Scientist: What is the target, and where does the binder sit?

Colleague: It is a Dokdonia protein of the alkyl hydroperoxide reductase/thiol-specific antioxidant family. The site spans loops and helices, mixing nonpolar patches with charged side chains and accessible backbone.

Scientist: The target sequence is MKLMLLVLLIILTSCQERQKDYKETLIEGSNIKALNYDGLDYYIQNHPSETLVINFWATWCAPCIKELPAFEKLGEEYKNKDVTVLLVSLDFPDQLDALKIFVEKKNLQSEVLYLDDGDANRWIPKVDDSWSGAIPATLITGSKRKKFYERSFTYEEIEQELNTLIN

The starting 89-residue minibinder is QDEKITLEEFWERMRKYMEKYAKYFDDDDDWDDDDDDDGAAIAEMMYKMQSSLMRFYKRNPDLTYDEVEEKFEEMHEEMEEYIERLRRQ

Predicted structure:
């Protein structure tokens, strides 16, 4: 009888072992998800949109900030075409207050994610092997194609690149 | 000084370099104003220097702290010369 109860308990716990290999949290006082790279990769792979435009940026990165209006416009213009813009912040942990303030002050409409992973030597090549780690950088990914860019964009430039991949 | 710099430490050094030039950027609430020609030119040069520095790191797997500081000093001098040229236009 005791052995049968132990076997039944193992069977029941085995049926509930389906779990994420990562944790995600909300940055306190915000809607910003904090993810390590494995969490970000899972989020991207399981995202319901057909196409993701993933922009890597930081509040300390002036060229990143200069291009953000282009990505905000892209997200608005293409939201009904199954395209989602994700703004992935590479700010350091001591800059989280600055990140929250920036997102609120600029009223960013695109989803902002915080990449909290100190093992950059591991995850940068996983995003793209050619990436030096410089920002801004953009990954366009979908079921058919993906392409990585280590450059900045005007709206017209990023729109043109997106159209080559979704059409 | 003979210790190999990590990527995370190099990135922290990069952030400090980039923050040195923050004073050239308008942080007002109208961020889509593009009449600031010096700010746009400085941002583009900062990106080119960031890319150059990151590729330098990637190509030098045994990079030391002293070599990093020498490289950042070179980039600082180039940036200061560039900014002076913009101011004289």
């Amino acid at each position: 009888m005791k052995l049968m109860l132990l076997v039944l308990l193992i069977i029941l716990t085995s049926c509930q072992e389906r779990q994420k290999d990562y944790k995600e949290t909300l940055i306190e006082g915000s809607n910003i998800k904090a993810l390590n790279y494995d969490g970000l990769d899972y989020y991207i792979q399981n995202h319901p949109s057909e196409t993701l435009v993933i922009n890597f940026w930081a509040t300390w990165c002036a060229p990143c900030i200069k291009e953000l209006p282009a990505f905000e416009k892209l997200g608005e213009e293409y939201k009904n075409k199954d395209v989602t813009v994700l703004l992935v912040s590479l700010d350091f942990p001591d800059q989280l207050d600055a990140l929250k303030i920036f997102v609120e002050k600029k009223n960013l409409q695109s989803e902002v994610l915080y990449l909290d992973d100190g093992d950059a030597n591991r995850w940068i090549p996983k995003v793209d092997d050619s990436w030096s780690g410089a920002i801004p950088a953009t990954l366009i990914t979908g079921s058919k194609r993906k392409k990585f860019y280590e450059r900045s964009f005007t709206y017209e430039e990023i729109e043109q690149e997106l159209n080559t991949l979704i059409n | 000084q003979d210790e190999k710099i990590t990527l995370e430490e190099f990135w922290e050094r990069m952030r400090k370099y980039m923050e040195k030039y923050a004073k050239y950027f308008d942080d007002d609430d109208d961020w889509d104003d593009d009449d600031d020609d010096d700010g746009a030119a400085i941002a583009e040069m900062m990106y080119k220097m960031q890319s150059s520095l990151m590729r330098f790191y990637k190509r030098n797997p045994d990079l030391t702290y002293d070599e990093v500081e020498e490289k950042f000093e070179e980039m600082h001098e180039e940036m200061e010369e560039y900014i002076e040229r913009l101011r004289r236009q």

Colleague: All structures and binding effects here are computed and would need experimental confirmation. Replaced residues are the binder's, and the partners they touch are the target's. Each variant is compared with the baseline, the best design so far.

Scientist: Would L7Y+F25Y+Q50M mature affinity? L7 touches A120 and N121, F25 touches A62, and Q50 lies against A134 and I135, hydrogen-bonding to the I135 backbone.

Colleague: No, predicted affinity erodes. Y7 adds I124 and Y25 keeps A62, but M50 cannot make the hydrogen bond. That loss may matter, though no replacement is isolated.

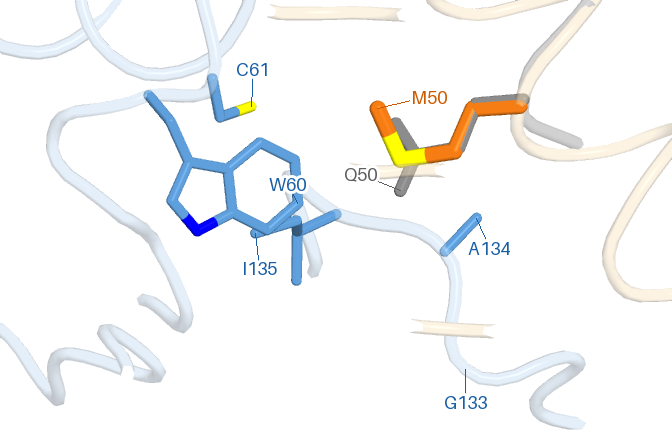
Q50M near target A134 and I135, with the old side chain gray, the new one orange and target residues blue. Here and below, any dashes link polar atoms that lie close in one sampled model; a bond that most other predictions lack is treated as absent in the text.

Scientist: Should I prioritize D29W+D32L? In the binder's loop, D29 grazes K105 and K106, while D32 touches P69.

Colleague: No particular reason; predicted binding is about unchanged. Both new side chains reach I65, and W29 also meets A62. Contacts lost elsewhere may offset this nonpolar packing.

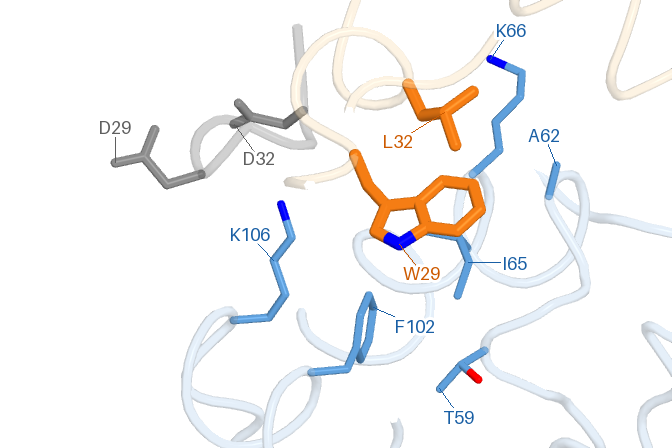
D29W+D32L near target A62, I65 and K106, with the old binder laid onto the new pose.

Scientist: Does E12L+M54F+R55K improve affinity? E12 skims F92, M54 rests on S132, G133 and A134, and R55 touches S132.

Colleague: Yes, predicted affinity improves, making this the baseline. L12 packs against F92, F54 covers the same stretch as methionine, and K55 only brushes S132 and E150. A flat ring plausibly suits those small residues, though the credit is shared.

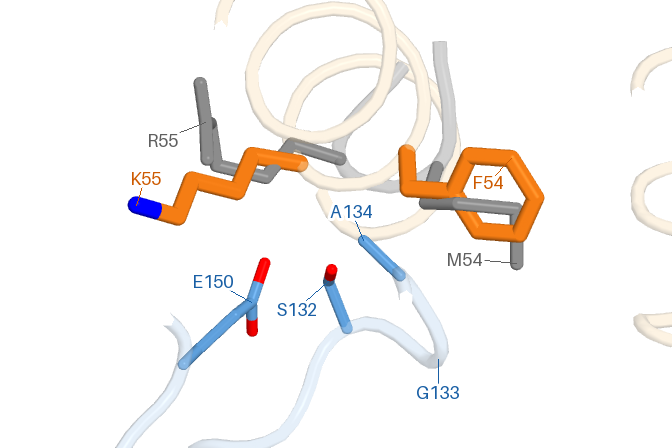
M54F+R55K beside target S132, G133, A134 and E150.

Scientist: How does D29A+G39F+F54M change binding? D29 hardly reaches K106, G39 hardly reaches K66, and F54 covers S132 through A134.

Colleague: It sharply erodes predicted binding. A29 stays marginal and F39 gains A62, I65 and K66, but M54 retains only S132. This hints that the ring at 54 matters, although the bulk at 39 could also hurt.

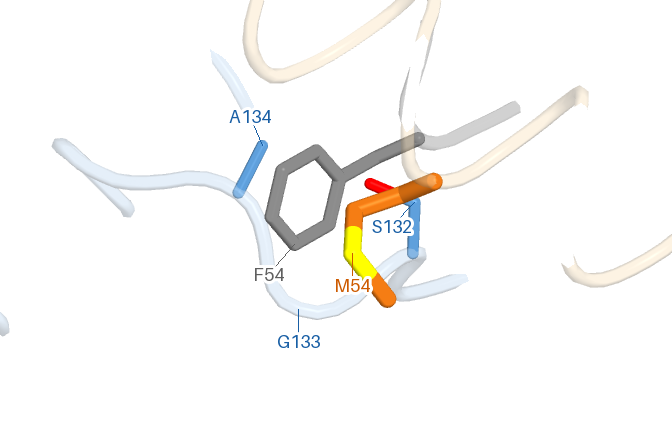
F54M beside target S132, G133 and A134.

Scientist: Is W11R+Y47E enhancing, neutral or detrimental? W11 touches L90, F92, A120, W123, I124 and G133, bonding to the G133 backbone. Y47 touches P63 and I135 and hydrogen-bonds to the backbone of P136, E150 and R151.

Colleague: Enhancing, by prediction, so both join the baseline. R11 keeps F92 and donates a hydrogen bond to the L90 backbone. E47 keeps P63 and bonds to the side chain and backbone of S152. Binder Y57 also gains a bond to N121. Well-placed polar groups may outweigh the lost aromatic packing.

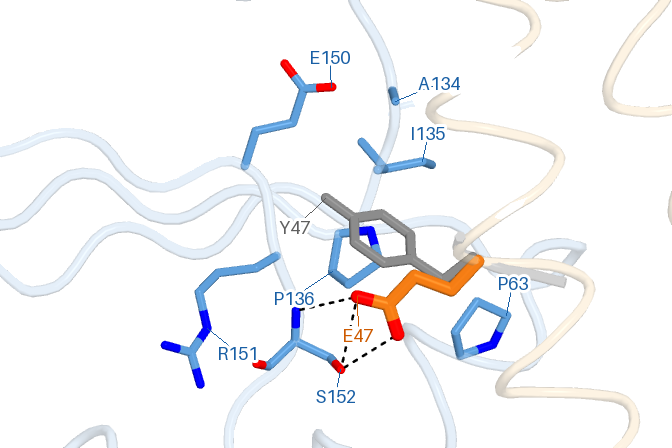
Y47E near target P63, R151 and S152.

Scientist: Before I order E8Q+L12E, does it hurt binding? E8 touches G118, and L12 touches F92.

Colleague: No, it is predicted to be essentially neutral. Q8 and E12 keep those partners, suggesting that leucine at 12 is not essential.

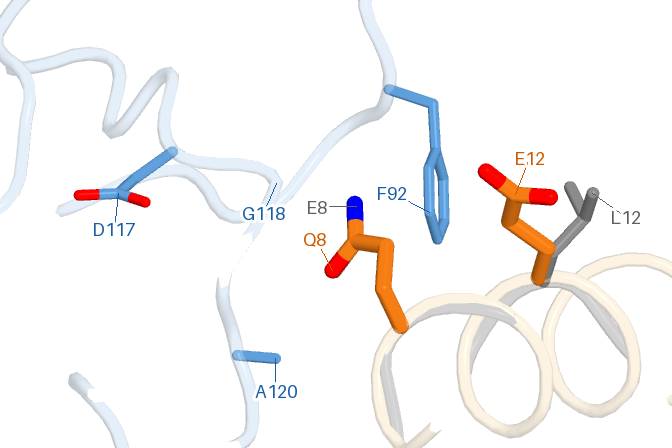
E8Q+L12E near target F92 and G118.

Scientist: Is E3K+E8Q+R85E affinity-maturing? Of these, only E8 has a steady partner, G118.

Colleague: No, predicted affinity stays about flat. Q8 keeps G118, while K3 and E85 remain off the interface, which probably explains why reversing their charges does little.

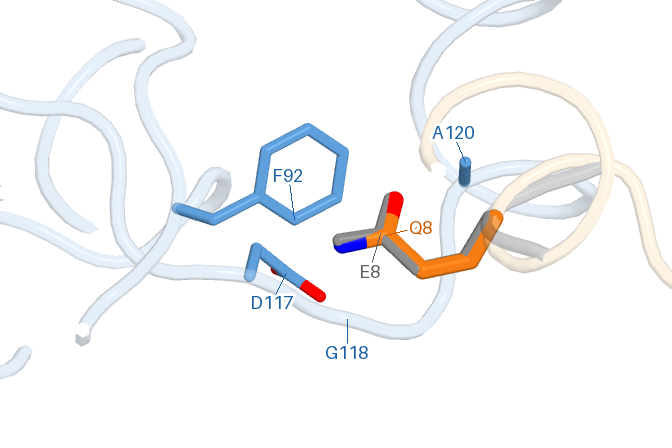
E8Q near target D117, G118 and A120.

Scientist: Does R15I+D29E deserve priority? R15 lies against W60, F92 and Q95 and forms a salt bridge with D94. D29 now forms one with K105.

Colleague: No, predicted binding falls steeply. I15 retains only W60 and F92, and E29 merely grazes K106. Losing the salt bridges is the likely cost, though their shares cannot be separated.

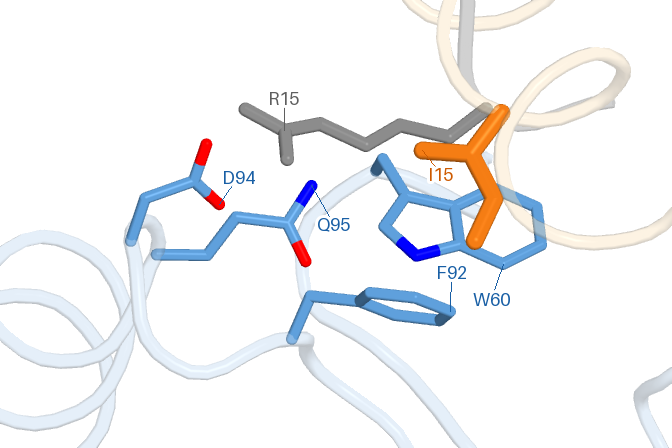
R15I among target W60, F92, D94 and Q95.

Scientist: Can you tell me whether L7M+Y57N improves affinity? L7 touches A120, N121 and I124, and its backbone bonds to N121. Y57 also bonds to N121.

Colleague: No, computed affinity is roughly steady. M7, also flexible and nonpolar, preserves leucine's contacts. The shorter N57 has no steady partner, so the tyrosine's bond looks dispensable.

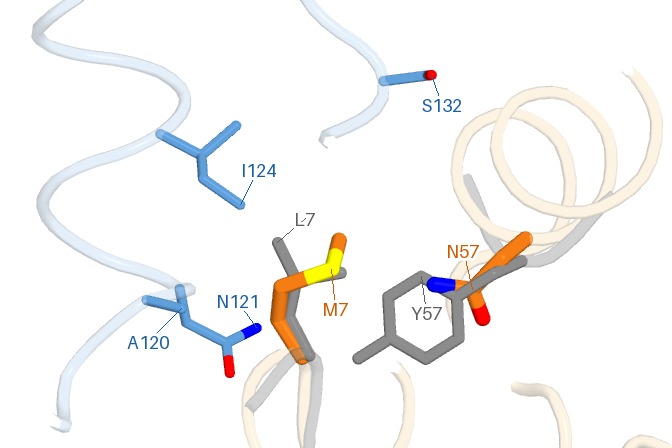
L7M+Y57N near target A120, N121 and I124.

Scientist: Explain briefly how E8Y+R15E+F25M changes binding. E8 touches G118, F25 touches A62, and R15 pairs with D94 beside W60, F92 and Q95.

Colleague: It erodes predicted binding. Y8 adds F92 and M25 keeps A62. E15 stays on the aromatic rings and bonds to Q95, but cannot form a salt bridge with D94. As with isoleucine, the missing positive charge is a likely cause.

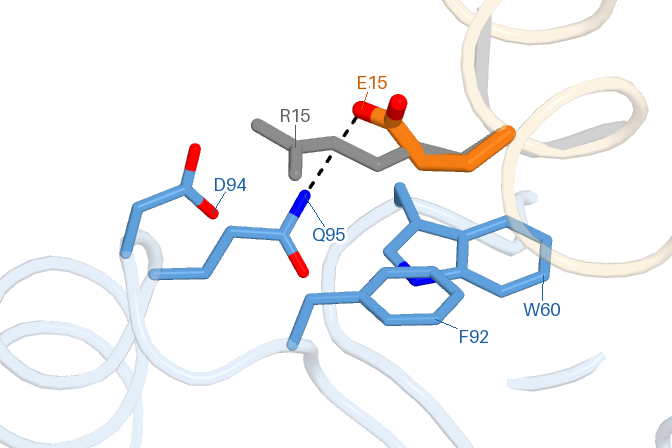
R15E among target W60, F92, D94 and Q95.

Scientist: How would you classify D27Q+E47I+Q50R? D27 skims K105, E47 touches P63 and bonds to S152, and Q50 packs against A134 and I135, bonding to the latter's backbone.

Colleague: Strongly detrimental in the prediction. Q27 only brushes A62, I47 retains just P63, and R50 keeps the hydrogen bond but loses the packing. The binder's second helix probably loses much of its grip.

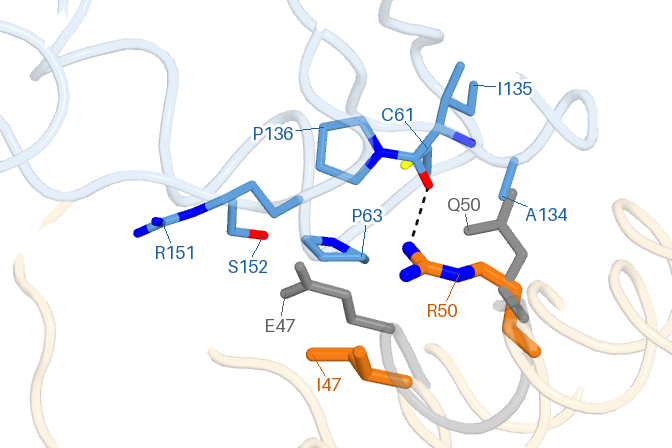
E47I+Q50R near target P63, I135 and S152.

Scientist: Would L7I+R11L+E19D hurt binding if I ordered it? L7 touches A120, N121 and I124, R11 touches F92 and bonds to L90, and E19 grazes W60 and Q95.

Colleague: Yes, predicted binding suffers badly. I7 loses I124 and the backbone bond to N121, while L11 and D19 make only faint contact. Leucine at 11 may lack the reach and the hydrogen-bond donor that tryptophan and arginine both offer.

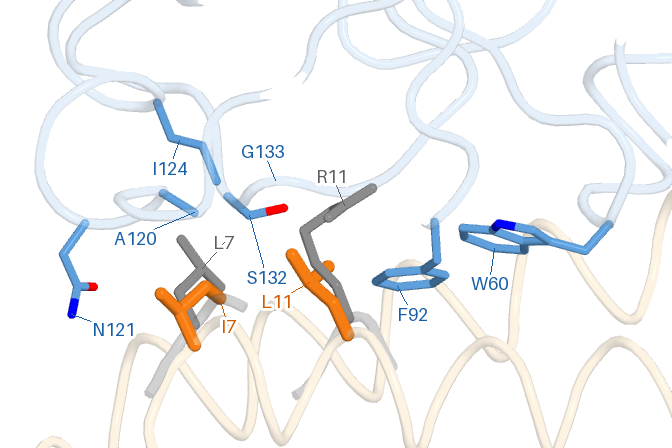
L7I+R11L near target F92, A120, N121 and I124.

Scientist: Would L12E+E47F+K55E count as affinity-maturing? L12 touches F92, E47 holds P63 and S152, and K55 brushes S132 and E150.

Colleague: No, modelled affinity stays about level. E12 keeps F92, and E55 touches S132 but sits near the like-charged E150. F47 trades the S152 bonds for packing on I135, P136, E150 and R151, while keeping P63. That broad contact, absent with isoleucine, may compensate.

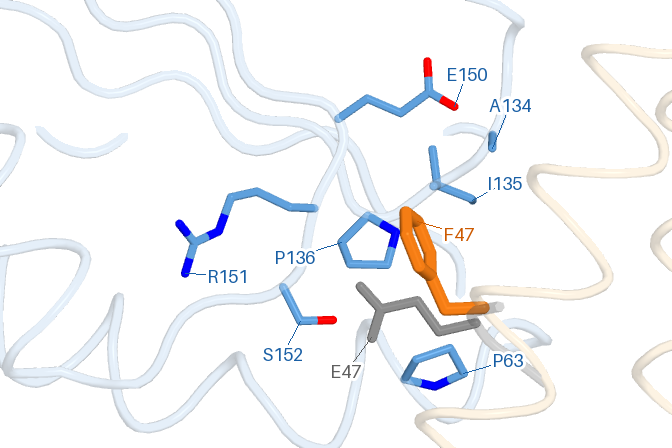
E47F near target P63, I135, P136 and R151.

Scientist: Should I prioritize R11L+L12F+D27I? R11 bonds to L90, R11 and L12 both touch F92, and D27 skims K105.

Colleague: No, predicted binding falls a long way. I27 gains I65, F102 and a backbone bond to K106, but L11 and F12 scarcely engage the target, and binder L7 loses its bond to N121. Losing arginine at 11 is again a suspect, though never isolated.

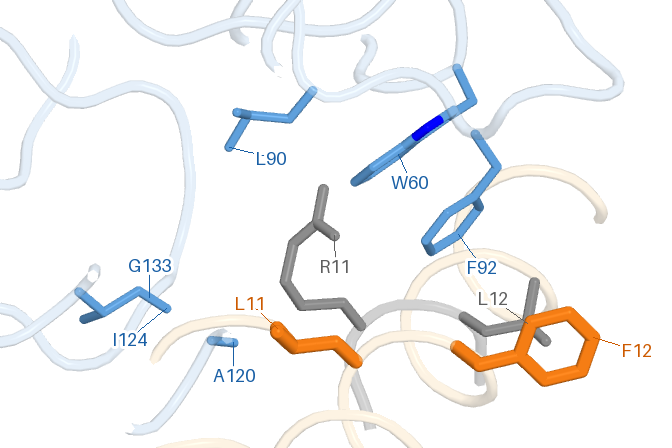
R11L+L12F near target L90, F92 and G133.

Scientist: Is affinity improved by L12K+D30N+E47F? L12 touches F92, D30 has no steady partner, and E47 holds P63 and S152.

Colleague: No, predicted affinity holds about steady. K12 keeps F92, N30 stays unengaged, and F47 makes the same broad contacts as before, again apparently offsetting the lost S152 bonds.

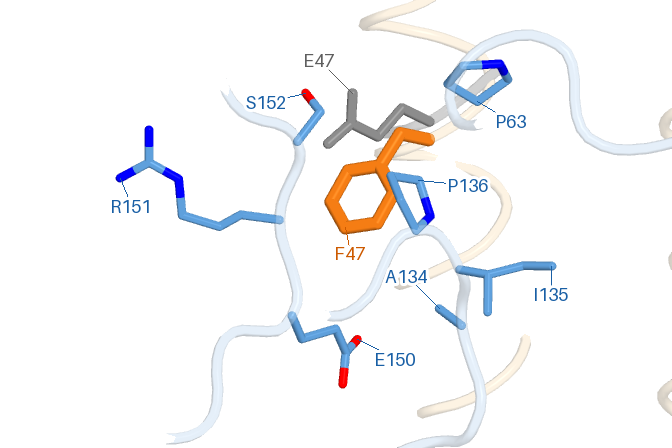
E47F near target P63, P136, E150 and R151.

Scientist: Which design is best overall?

Colleague: The one carrying W11R+E12L+Y47E+M54F+R55K. It is predicted to bind far better than the start, with a confidently modelled interface.

Its sequence is QDEKITLEEFRLRMRKYMEKYAKYFDDDDDWDDDDDDDGAAIAEMMEKMQSSLFKFYKRNPDLTYDEVEEKFEEMHEEMEEYIERLRRQ

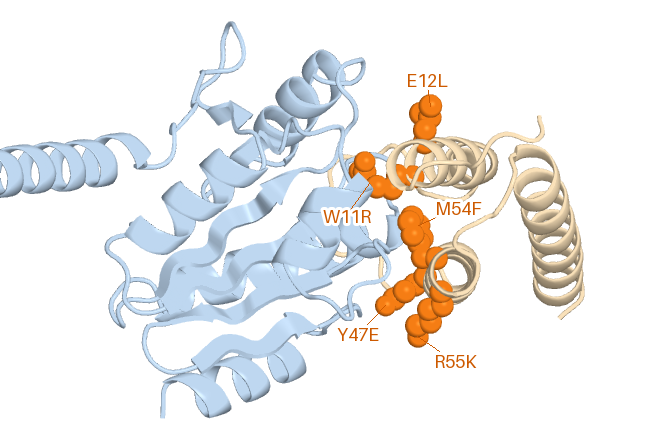
The whole final complex, with the target pale blue, the binder pale orange and side chains that differ from the start as orange spheres.

Scientist: What does this target want from a binder?

Colleague: The replacements come in groups, so these are inferences. On the binder's first helix, the predictions favor leucine or methionine at 7 against A120 and I124, arginine at 11 reaching the L90 backbone, and arginine at 15 lying across W60 and F92 to pair with D94. In the loop, aspartate at 29 can pair with K105.

On the second helix, they favor glutamate at 47 bonding to S152, or phenylalanine packing nearby. Glutamine at 50 both packs against and bonds to I135, and phenylalanine at 54 covers S132 through A134. Binder positions 8, 12 and 57 tolerate some change.

The predictions argue against leucine at 11, losing the positive charge at 15, and isoleucine at 47 combined with arginine at 50. Extra nonpolar contacts from binder positions 27 or 39 do not appear to make up for weakening the main anchors.